The target was a plasmid stabilization system protein from Hyphomicrobiales.

Target sequence: MKKVVYSKSSVKLLRRLAANDAKRIVSKVEQYASDPKSLGNNVKPLTGSPYIRLRVGDWRVIMDDQGVVLDIIKIGSRGSVYE

Starting minibinder sequence: GFEADLPGGVNISVSVRRSARGADVLLVVSKEIAPDRFRIYPYVLFFPKAQASKENIRRRVEAQARRALRALNVPGLGDVKVDLQ

Folding the sequences together gives this model.
């Protein structure tokens, strides 16, 4: 299982979410850290960067998968996460 | 909501959302393990409407926070006071 670490902005966003959304995002991030293939089409590389995007309902998680470490760079809604 | 910084790079955040069913509470314990890198530990609590008073929520959330901090060996357990103003 990859070691998951969150950026400050990601933690700040998670604190503002509805409880079920925050729990679902963390659960899916940990699922990726254990078995990246298990998430299917919810995981896609971002062209032109080392980052990947995880989709969790209406939320998007931008991640840097360094192998042993998984950095959570940004969390946002599908309309705002790329801004 | 409520937020407090504790020794060792630990933060506690509590948010409460009320509905006709009661109160959904998100407790997030986070620990900074390196610059701009955090481990997080979310806890979700639900209070039926009859049990969703500010005092009951505060008491239950403080108990959960103290349990989490004790399990993580975080100093400053006596400093955890939750104010749901």
């Amino acid at each position: 299982m990859k070691k998951v670490v969150y950026s400050k902005s990601s933690v700040k966003l998670l604190r503002r979410l509805a409880a079920n959304d925050a729990k679902r995002i963390v659960s899916k991030v940990e699922q990726y850290a254990s078995d990246p293939k298990s998430l299917g089409n919810n995981v896609k590389p971002l062209t032109g960067s080392p980052y990947i995007r995880l989709r969790v309902g209406d939320w998007r998680v931008i991640m840097d998968d360094q192998g042993v470490v998984l950095d959570i760079i940004k969390i946002g809604s599908r309309g705002s996460v790329y801004e | 909501g409520f937020e407090a910084d504790l020794p060792g790079g630990v933060n506690i955040s509590v948010s409460v959302r009320r509905s006709a069913r009661g109160a959904d509470v998100l407790l997030v314990v986070s620990k900074e393990i390196a610059p701009d890198r955090f481990r997080i530990y979310p806890y979700v609590l639900f209070f039926p409407k009859a049990q969703a008073s500010k005092e009951n929520i505060r008491r239950r959330v403080e108990a959960q926070a103290r349990r989490a901090l004790r399990a993580l060996n975080v100093p400053g357990l006596g400093d955890v006071k939750v104010d749901l103003q």

All structures and effects described here were computed, and none was measured by experiment.

The first mutant carried Ser13→Lys in the binder's second strand, where serine rested against target Arg15. It scored far below the starting design, which remained the current lead. The lysine still lay against Arg15, so the likely cost was a long, positively charged side chain beside another positive charge.

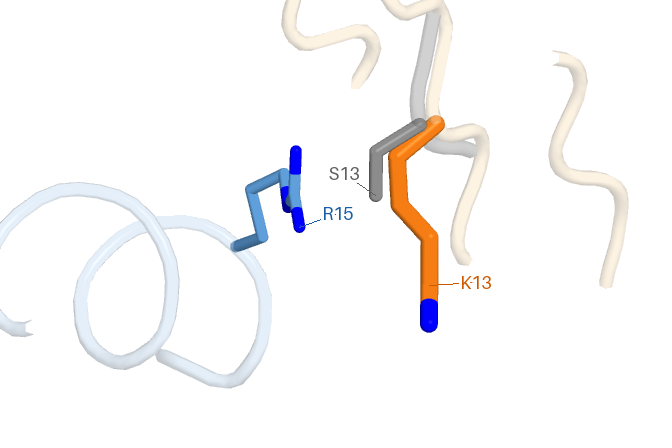
Ser13→Lys beside target Arg15, with the old side chain in gray, the new one in orange and the target's residues in blue. In every panel, a dashed line is a polar contact in that particular model; a bond that most other predictions lack is treated as absent in the text.

Phe38→Glu altered a fourth-strand residue that formed a backbone-to-backbone hydrogen bond with target Tyr6 and packed against Tyr6, Ser7, Lys8 and Val11. The mutant ranked worse. Glutamate kept the backbone bond but packed only against Lys8 and Val11. A new salt bridge between binder Glu32 and target Lys8 apparently did not make up for the loss of the ring's broad surface.

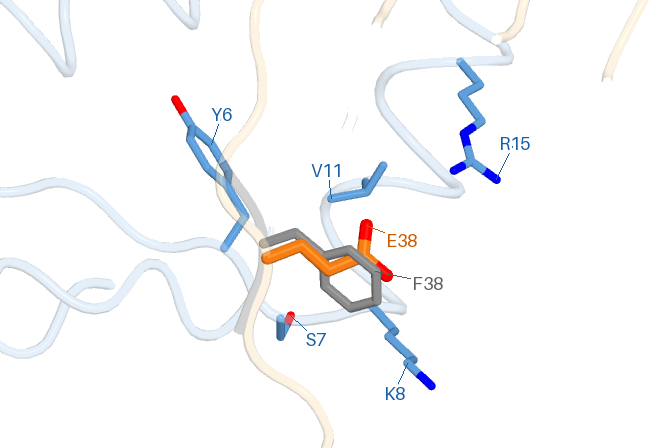
Phe38→Glu with target Tyr6, Ser7, Lys8 and Val11.

The neighboring binder residue, Arg37, lay against target Val5 and formed a salt bridge with Asp71. With Arg37→Asn, the modelled interface deteriorated sharply. The short, neutral asparagine preserved the Val5 contact but not the salt bridge, which suggested that pairing with Asp71 was the arginine's main contribution.

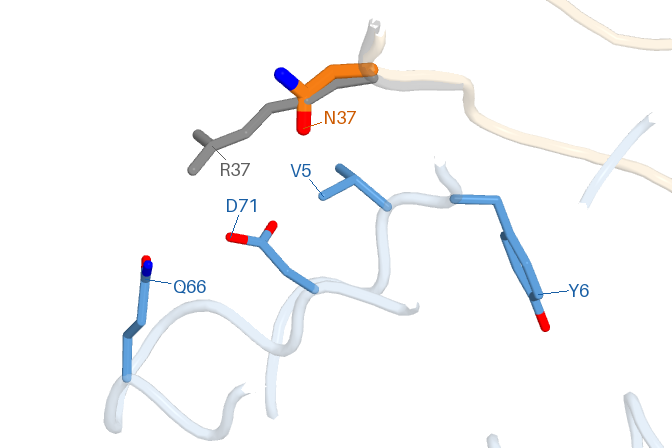
Arg37→Asn with target Val5 and Asp71.

Asn11→Arg in the second strand was combined with Pro42→Phe in the fourth. The asparagine had hydrogen-bonded to target Arg15, and the proline had contacted target Val26. This mutant was a poorer predicted binder. Phe42 reached target Leu14, Ala22 and Val26, while Arg11 made a backbone hydrogen bond with Arg15 but brought a like charge close to it. Binder Ser13 gained a hydrogen bond to Arg15, whereas binder Glu3 lost its salt bridge to that residue and binder Arg17 lost its hold on target Arg16 and Ala18. Repulsion was a plausible cause, although neither mutation was tested alone.

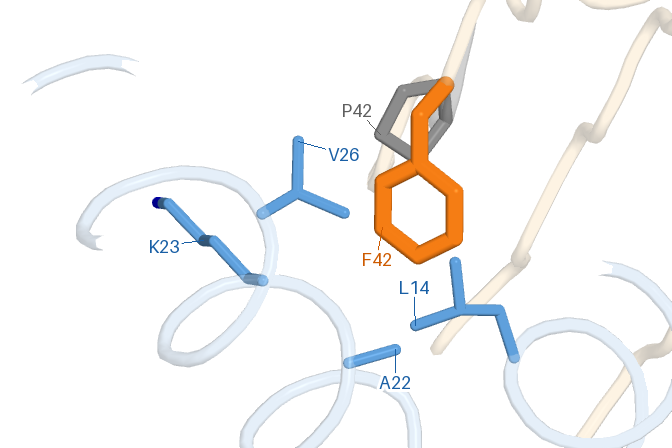
Pro42→Phe with target Leu14, Ala22, Lys23 and Val26.

Ile33→Val shortened a third-strand side chain that packed against target Val5. The mutant scored above the starting design and became the current lead. Valine only grazed Val5, so the contacts did not explain the gain.

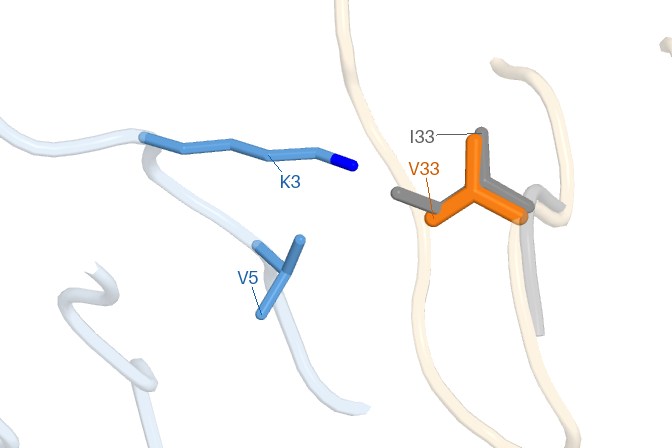
Ile33→Val near target Lys3 and Val5.

On this Val33 background, Glu3→Asp in the first strand was paired with Asp36→Glu in a loop. Glu3 had formed the salt bridge with target Arg15, and Asp36 a hydrogen bond to the backbone of target Lys8. The ranking was essentially unchanged, and neither mutation was kept. Asp3 maintained the salt bridge, Glu36 merely brushed target Tyr6, Ser7 and Lys8, and binder Arg37 gained contact with Ser7. Both positions seemed to tolerate a change in length with the charge preserved, though opposing effects could have cancelled.

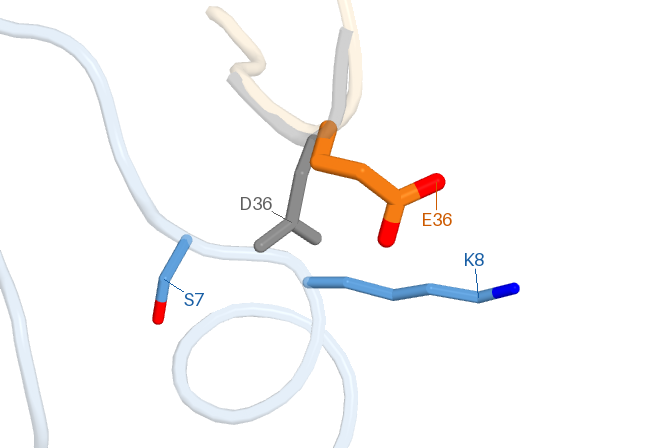
Asp36→Glu beside target Ser7 and Lys8.

Another mutant combined Phe38→His with Ala50→Ser. In the current lead, Phe38 made its backbone bond with target Tyr6 and lay against Ser7, Lys8 and Val11, while the binder's loop residue Ala50 had no lasting target contact. The pair scored about level with the current lead and was not retained. Histidine kept all these contacts and also packed against Tyr6, Ser50 remained unengaged, and binder Arg37 gained a hydrogen bond to target Gln66. A flat ring, even a more polar one, appeared sufficient at position 38.

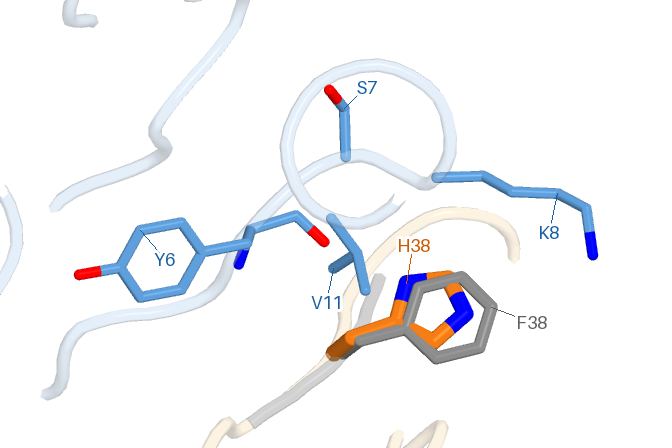
Phe38→His with target Tyr6, Ser7, Lys8 and Val11.

Arg17→Tyr was introduced together with Asp36→Glu. From the second strand, Arg17 had hydrogen-bonded to the backbone of target Arg16 and rested on Ala18, while Asp36 had bonded to the backbone of target Lys8. The mutant ranked far worse. Tyr17 made no stable contact with the target, and Glu36 again only skimmed Tyr6, Ser7 and Lys8. Because Glu36 had been tolerated in an earlier pairing, the mutation at position 17 was the likelier cause.

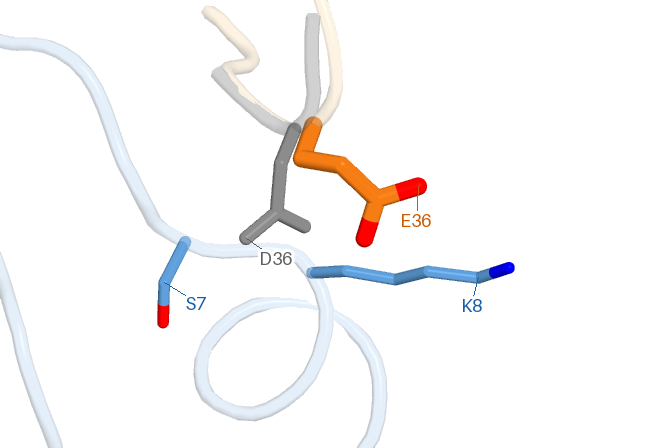
Asp36→Glu, one of the two mutations, near target Ser7 and Lys8.

Phe38→Arg replaced the ring that lay against target Ser7, Lys8 and Val11, next to the backbone bond with Tyr6. The result was a much poorer predicted binder. The backbone bond survived, but packing was reduced to Val11 alone. Like glutamate, arginine lacked the ring shared by phenylalanine and histidine, and its positive charge near target Lys8 and Arg15 may have added to the penalty.

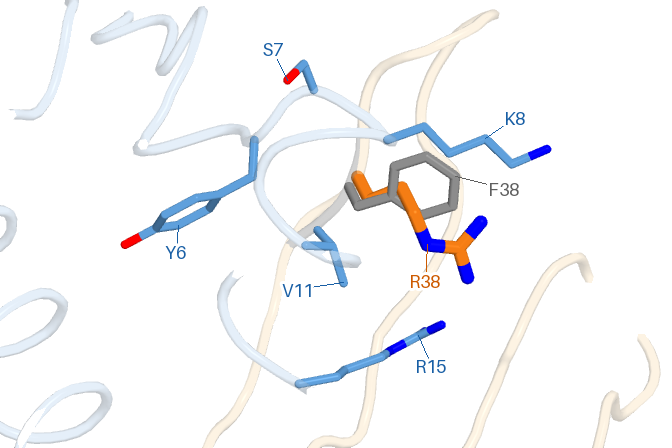
Phe38→Arg with target Tyr6, Ser7, Lys8, Val11 and Arg15.

Asp36→Leu placed a hydrophobic side chain at the loop position that hydrogen-bonded to the backbone of target Lys8. The mutant scored below the current lead. Leucine made only glancing contact with target Tyr6, Ser7 and Lys8, and binder Arg37 picked up contact with Ser7. The tolerated glutamate mutant had shown the same pattern, so the loss of negative charge near Lys8 probably mattered more than the loss of the hydrogen bond.

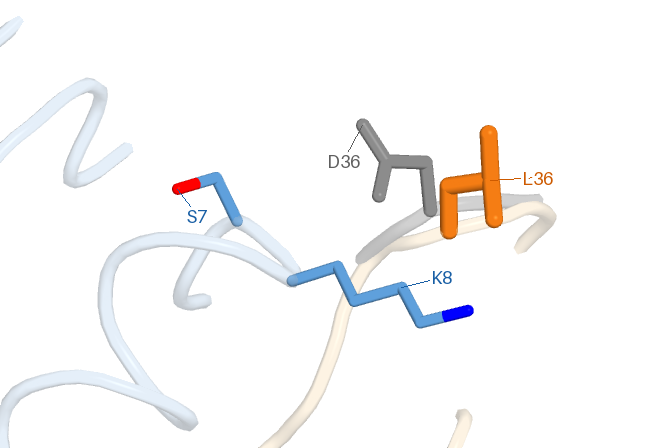
Asp36→Leu beside target Ser7 and Lys8.

Arg39→Gln and Ile40→Glu changed adjacent residues of the fourth strand. Arg39 had lightly touched target Lys3, Val4 and Val5, whereas Ile40 had packed against target Tyr6 and Val11. The mutant ranked far worse, and it could not be placed reliably on the target, leaving no new contacts to interpret. Forcing a charge into the hydrophobic site of Ile40 was a reasonable explanation, but a contribution from Gln39 could not be excluded.

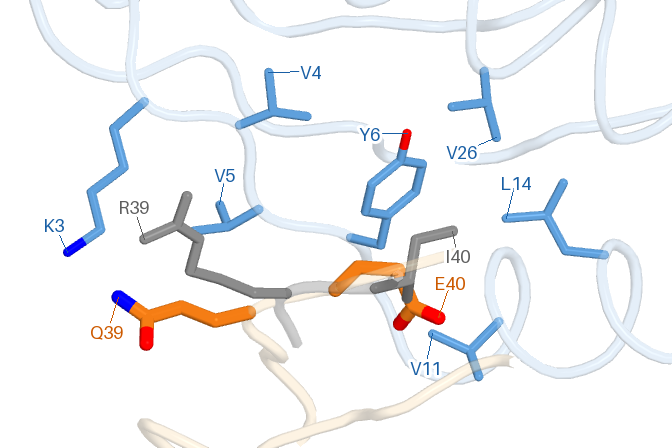
Arg39→Gln and Ile40→Glu with target Lys3, Val4, Val5, Tyr6 and Val11.

In the third strand, Asp24→Leu and Val25→Ile altered two residues in marginal contact with target Ala19. The modelled interface deteriorated markedly. Leu24 now packed against Ala19 and Ile25 stayed peripheral, but binder Arg17 lost its contact with target Ala18. The added bulk or the lost charge may have disturbed this part of the interface, although the two mutations could not be separated.

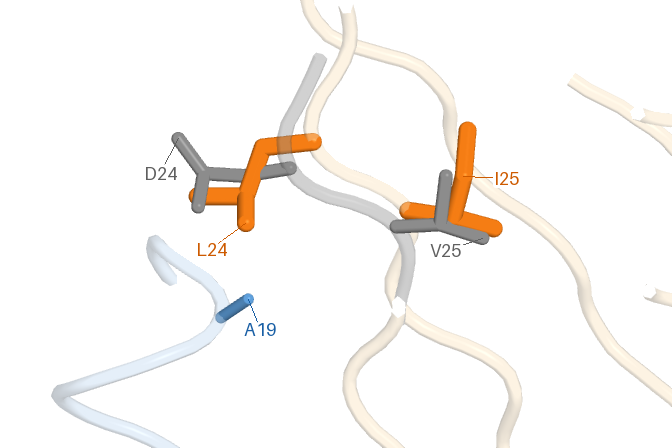
Asp24→Leu and Val25→Ile near target Ala19.

Val28→Tyr enlarged a third-strand residue that only just reached target Arg15 in the current lead. This mutant scored far below it. Tyrosine packed against target Leu14 and Arg15, but binder Arg17 lost its contacts with target Arg16 and Ala18, and binder Val44 no longer rested on target Ala19. The large ring probably wedged the surfaces apart, gaining local contact at the expense of contacts farther along.

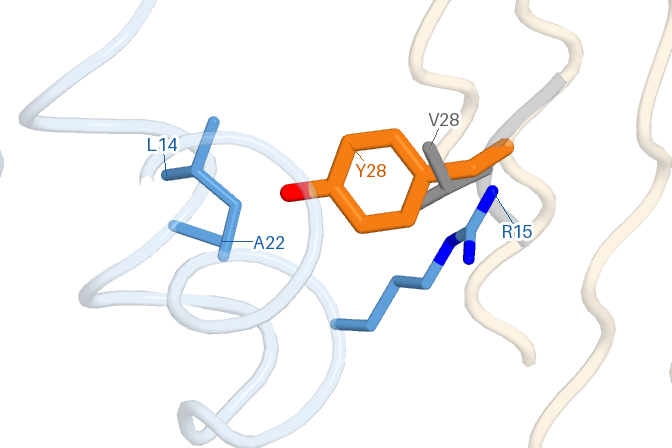
Val28→Tyr with target Leu14, Arg15 and Ala22.

Arg17→Leu, made as a single mutation, replaced the binder residue that bonded to the backbone of target Arg16 and lay against Ala18. The mutant was a poorer predicted binder. Leucine, like tyrosine before it, found no steady partner on the target, suggesting that this position relied on the reach and hydrogen-bond donors of arginine.

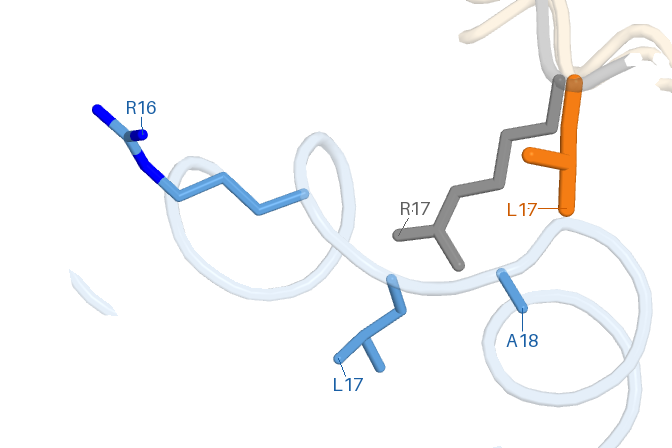
Binder Arg17→Leu with target Arg16, Leu17 and Ala18.

Pro42→Leu changed the fourth-strand proline that contacted target Val26. The modelled interface improved, and the mutant, carrying both Val33 and Leu42, became the current lead. Leucine packed against Ala22 and Lys23 in a target helix, although binder Ile40 lost its contact with target Val11. A medium-sized hydrophobic side chain may have fitted this surface better, and removing proline may also have favored a regular strand. Phenylalanine had been tried here only alongside Asn11→Arg, which could have masked a similar benefit.

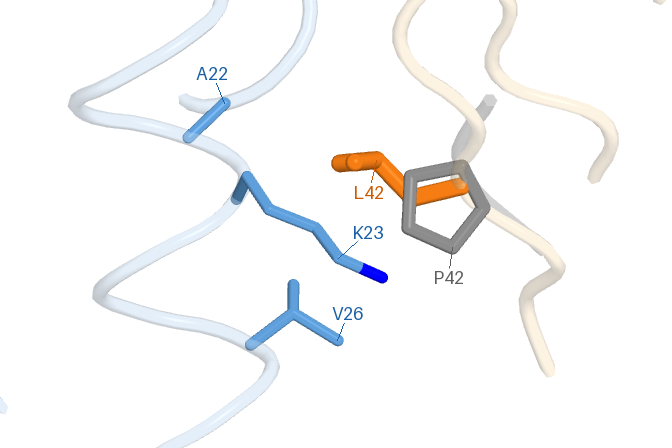
Pro42→Leu with target Ala22, Lys23 and Val26.

Leu6→Tyr in the binder's first strand was combined with Ala68→Gly in its helix. Neither original residue was in sustained contact with the target. The mutant ranked better and became the current lead with both mutations. The new residues made no sustained target contact either, so the interface offered no explanation, and the gain could not be assigned to one of them.

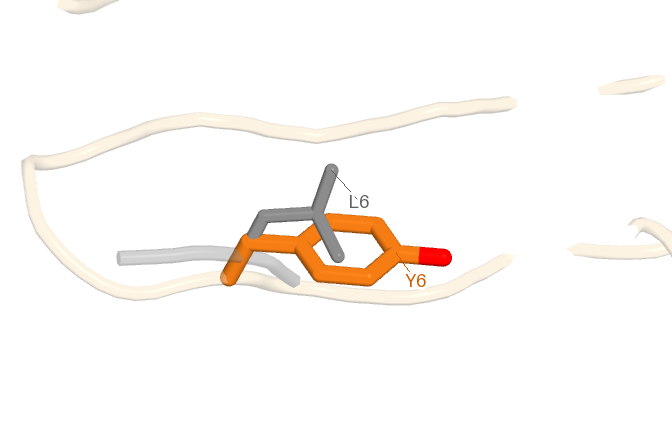
Binder Leu6→Tyr, with no target residue close enough to be drawn.

Leu26→Phe in the third strand was paired with Arg37→Pro in the fourth. Leu26 had packed against target Arg15, Ala19 and Ala22, and Arg37 had contacted target Val5 and formed the salt bridge with Asp71. The mutant scored far below the current lead, and no dependable binding arrangement emerged. Proline could not supply the salt bridge and may have distorted the strand, while phenylalanine may have crowded the target helix. The earlier result with asparagine suggested that losing Arg37 could alone account for a large drop.

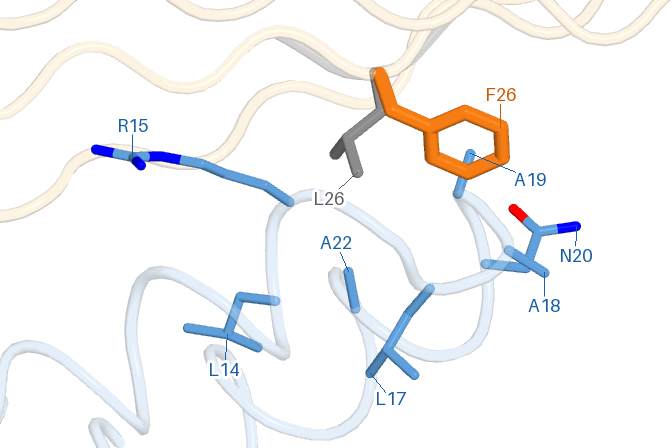
Leu26→Phe, laid onto the earlier design's pose, with target Arg15, Ala19 and Ala22.

The best design overall therefore carried Leu6→Tyr, Ile33→Val, Pro42→Leu and Ala68→Gly. It ranked far better than the starting design, and its interface was predicted with confidence.

Final sequence: GFEADYPGGVNISVSVRRSARGADVLLVVSKEVAPDRFRIYLYVLFFPKAQASKENIRRRVEAQARRGLRALNVPGLGDVKVDLQ

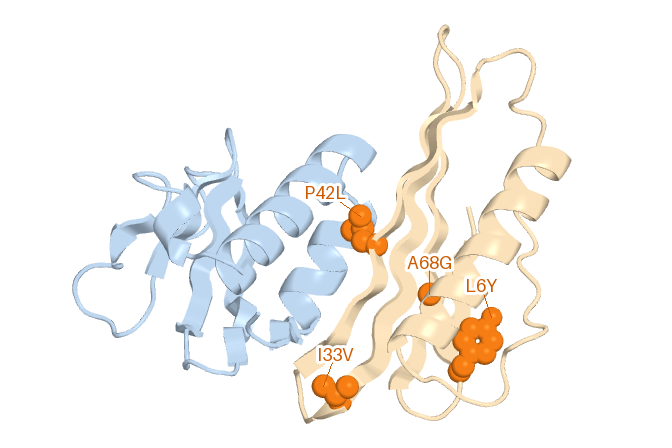
The whole final complex, with the target in pale blue, the binder in pale orange and the side chains that differ from the start as orange spheres.

Taken together, the predictions favored a binder whose fourth strand carried much of the interface. This meant arginine at position 37 to pair with target Asp71, and a flat ring rather than a charged chain at position 38, where the backbone bonded to target Tyr6. Hydrophobic residues continued along the strand, with Ile40 against target Tyr6, Leu42 against Ala22 and Lys23, and Val44 against Ala19 and Lys23, although of these only position 42 was varied alone. In the preceding loop, an acidic residue was preferred at position 36, near target Lys8.

Around target Arg15, the favored designs kept an acid at binder position 3 and small, neutral polar residues at 11, 13 and the untested 30. Leu26 and Val28 supplied aliphatic packing, and Arg17 reached the backbone of target Arg16. The predictions argued against adding positive charge beside Arg15, replacing binder Arg17 or Arg37, and placing a large ring at position 28. Less certainly, since they came from paired mutations, they also disfavored a charge at 40 and more bulk at 24 to 26. New local contacts were not enough in any mutant that loosened the hold of Arg17 on the target.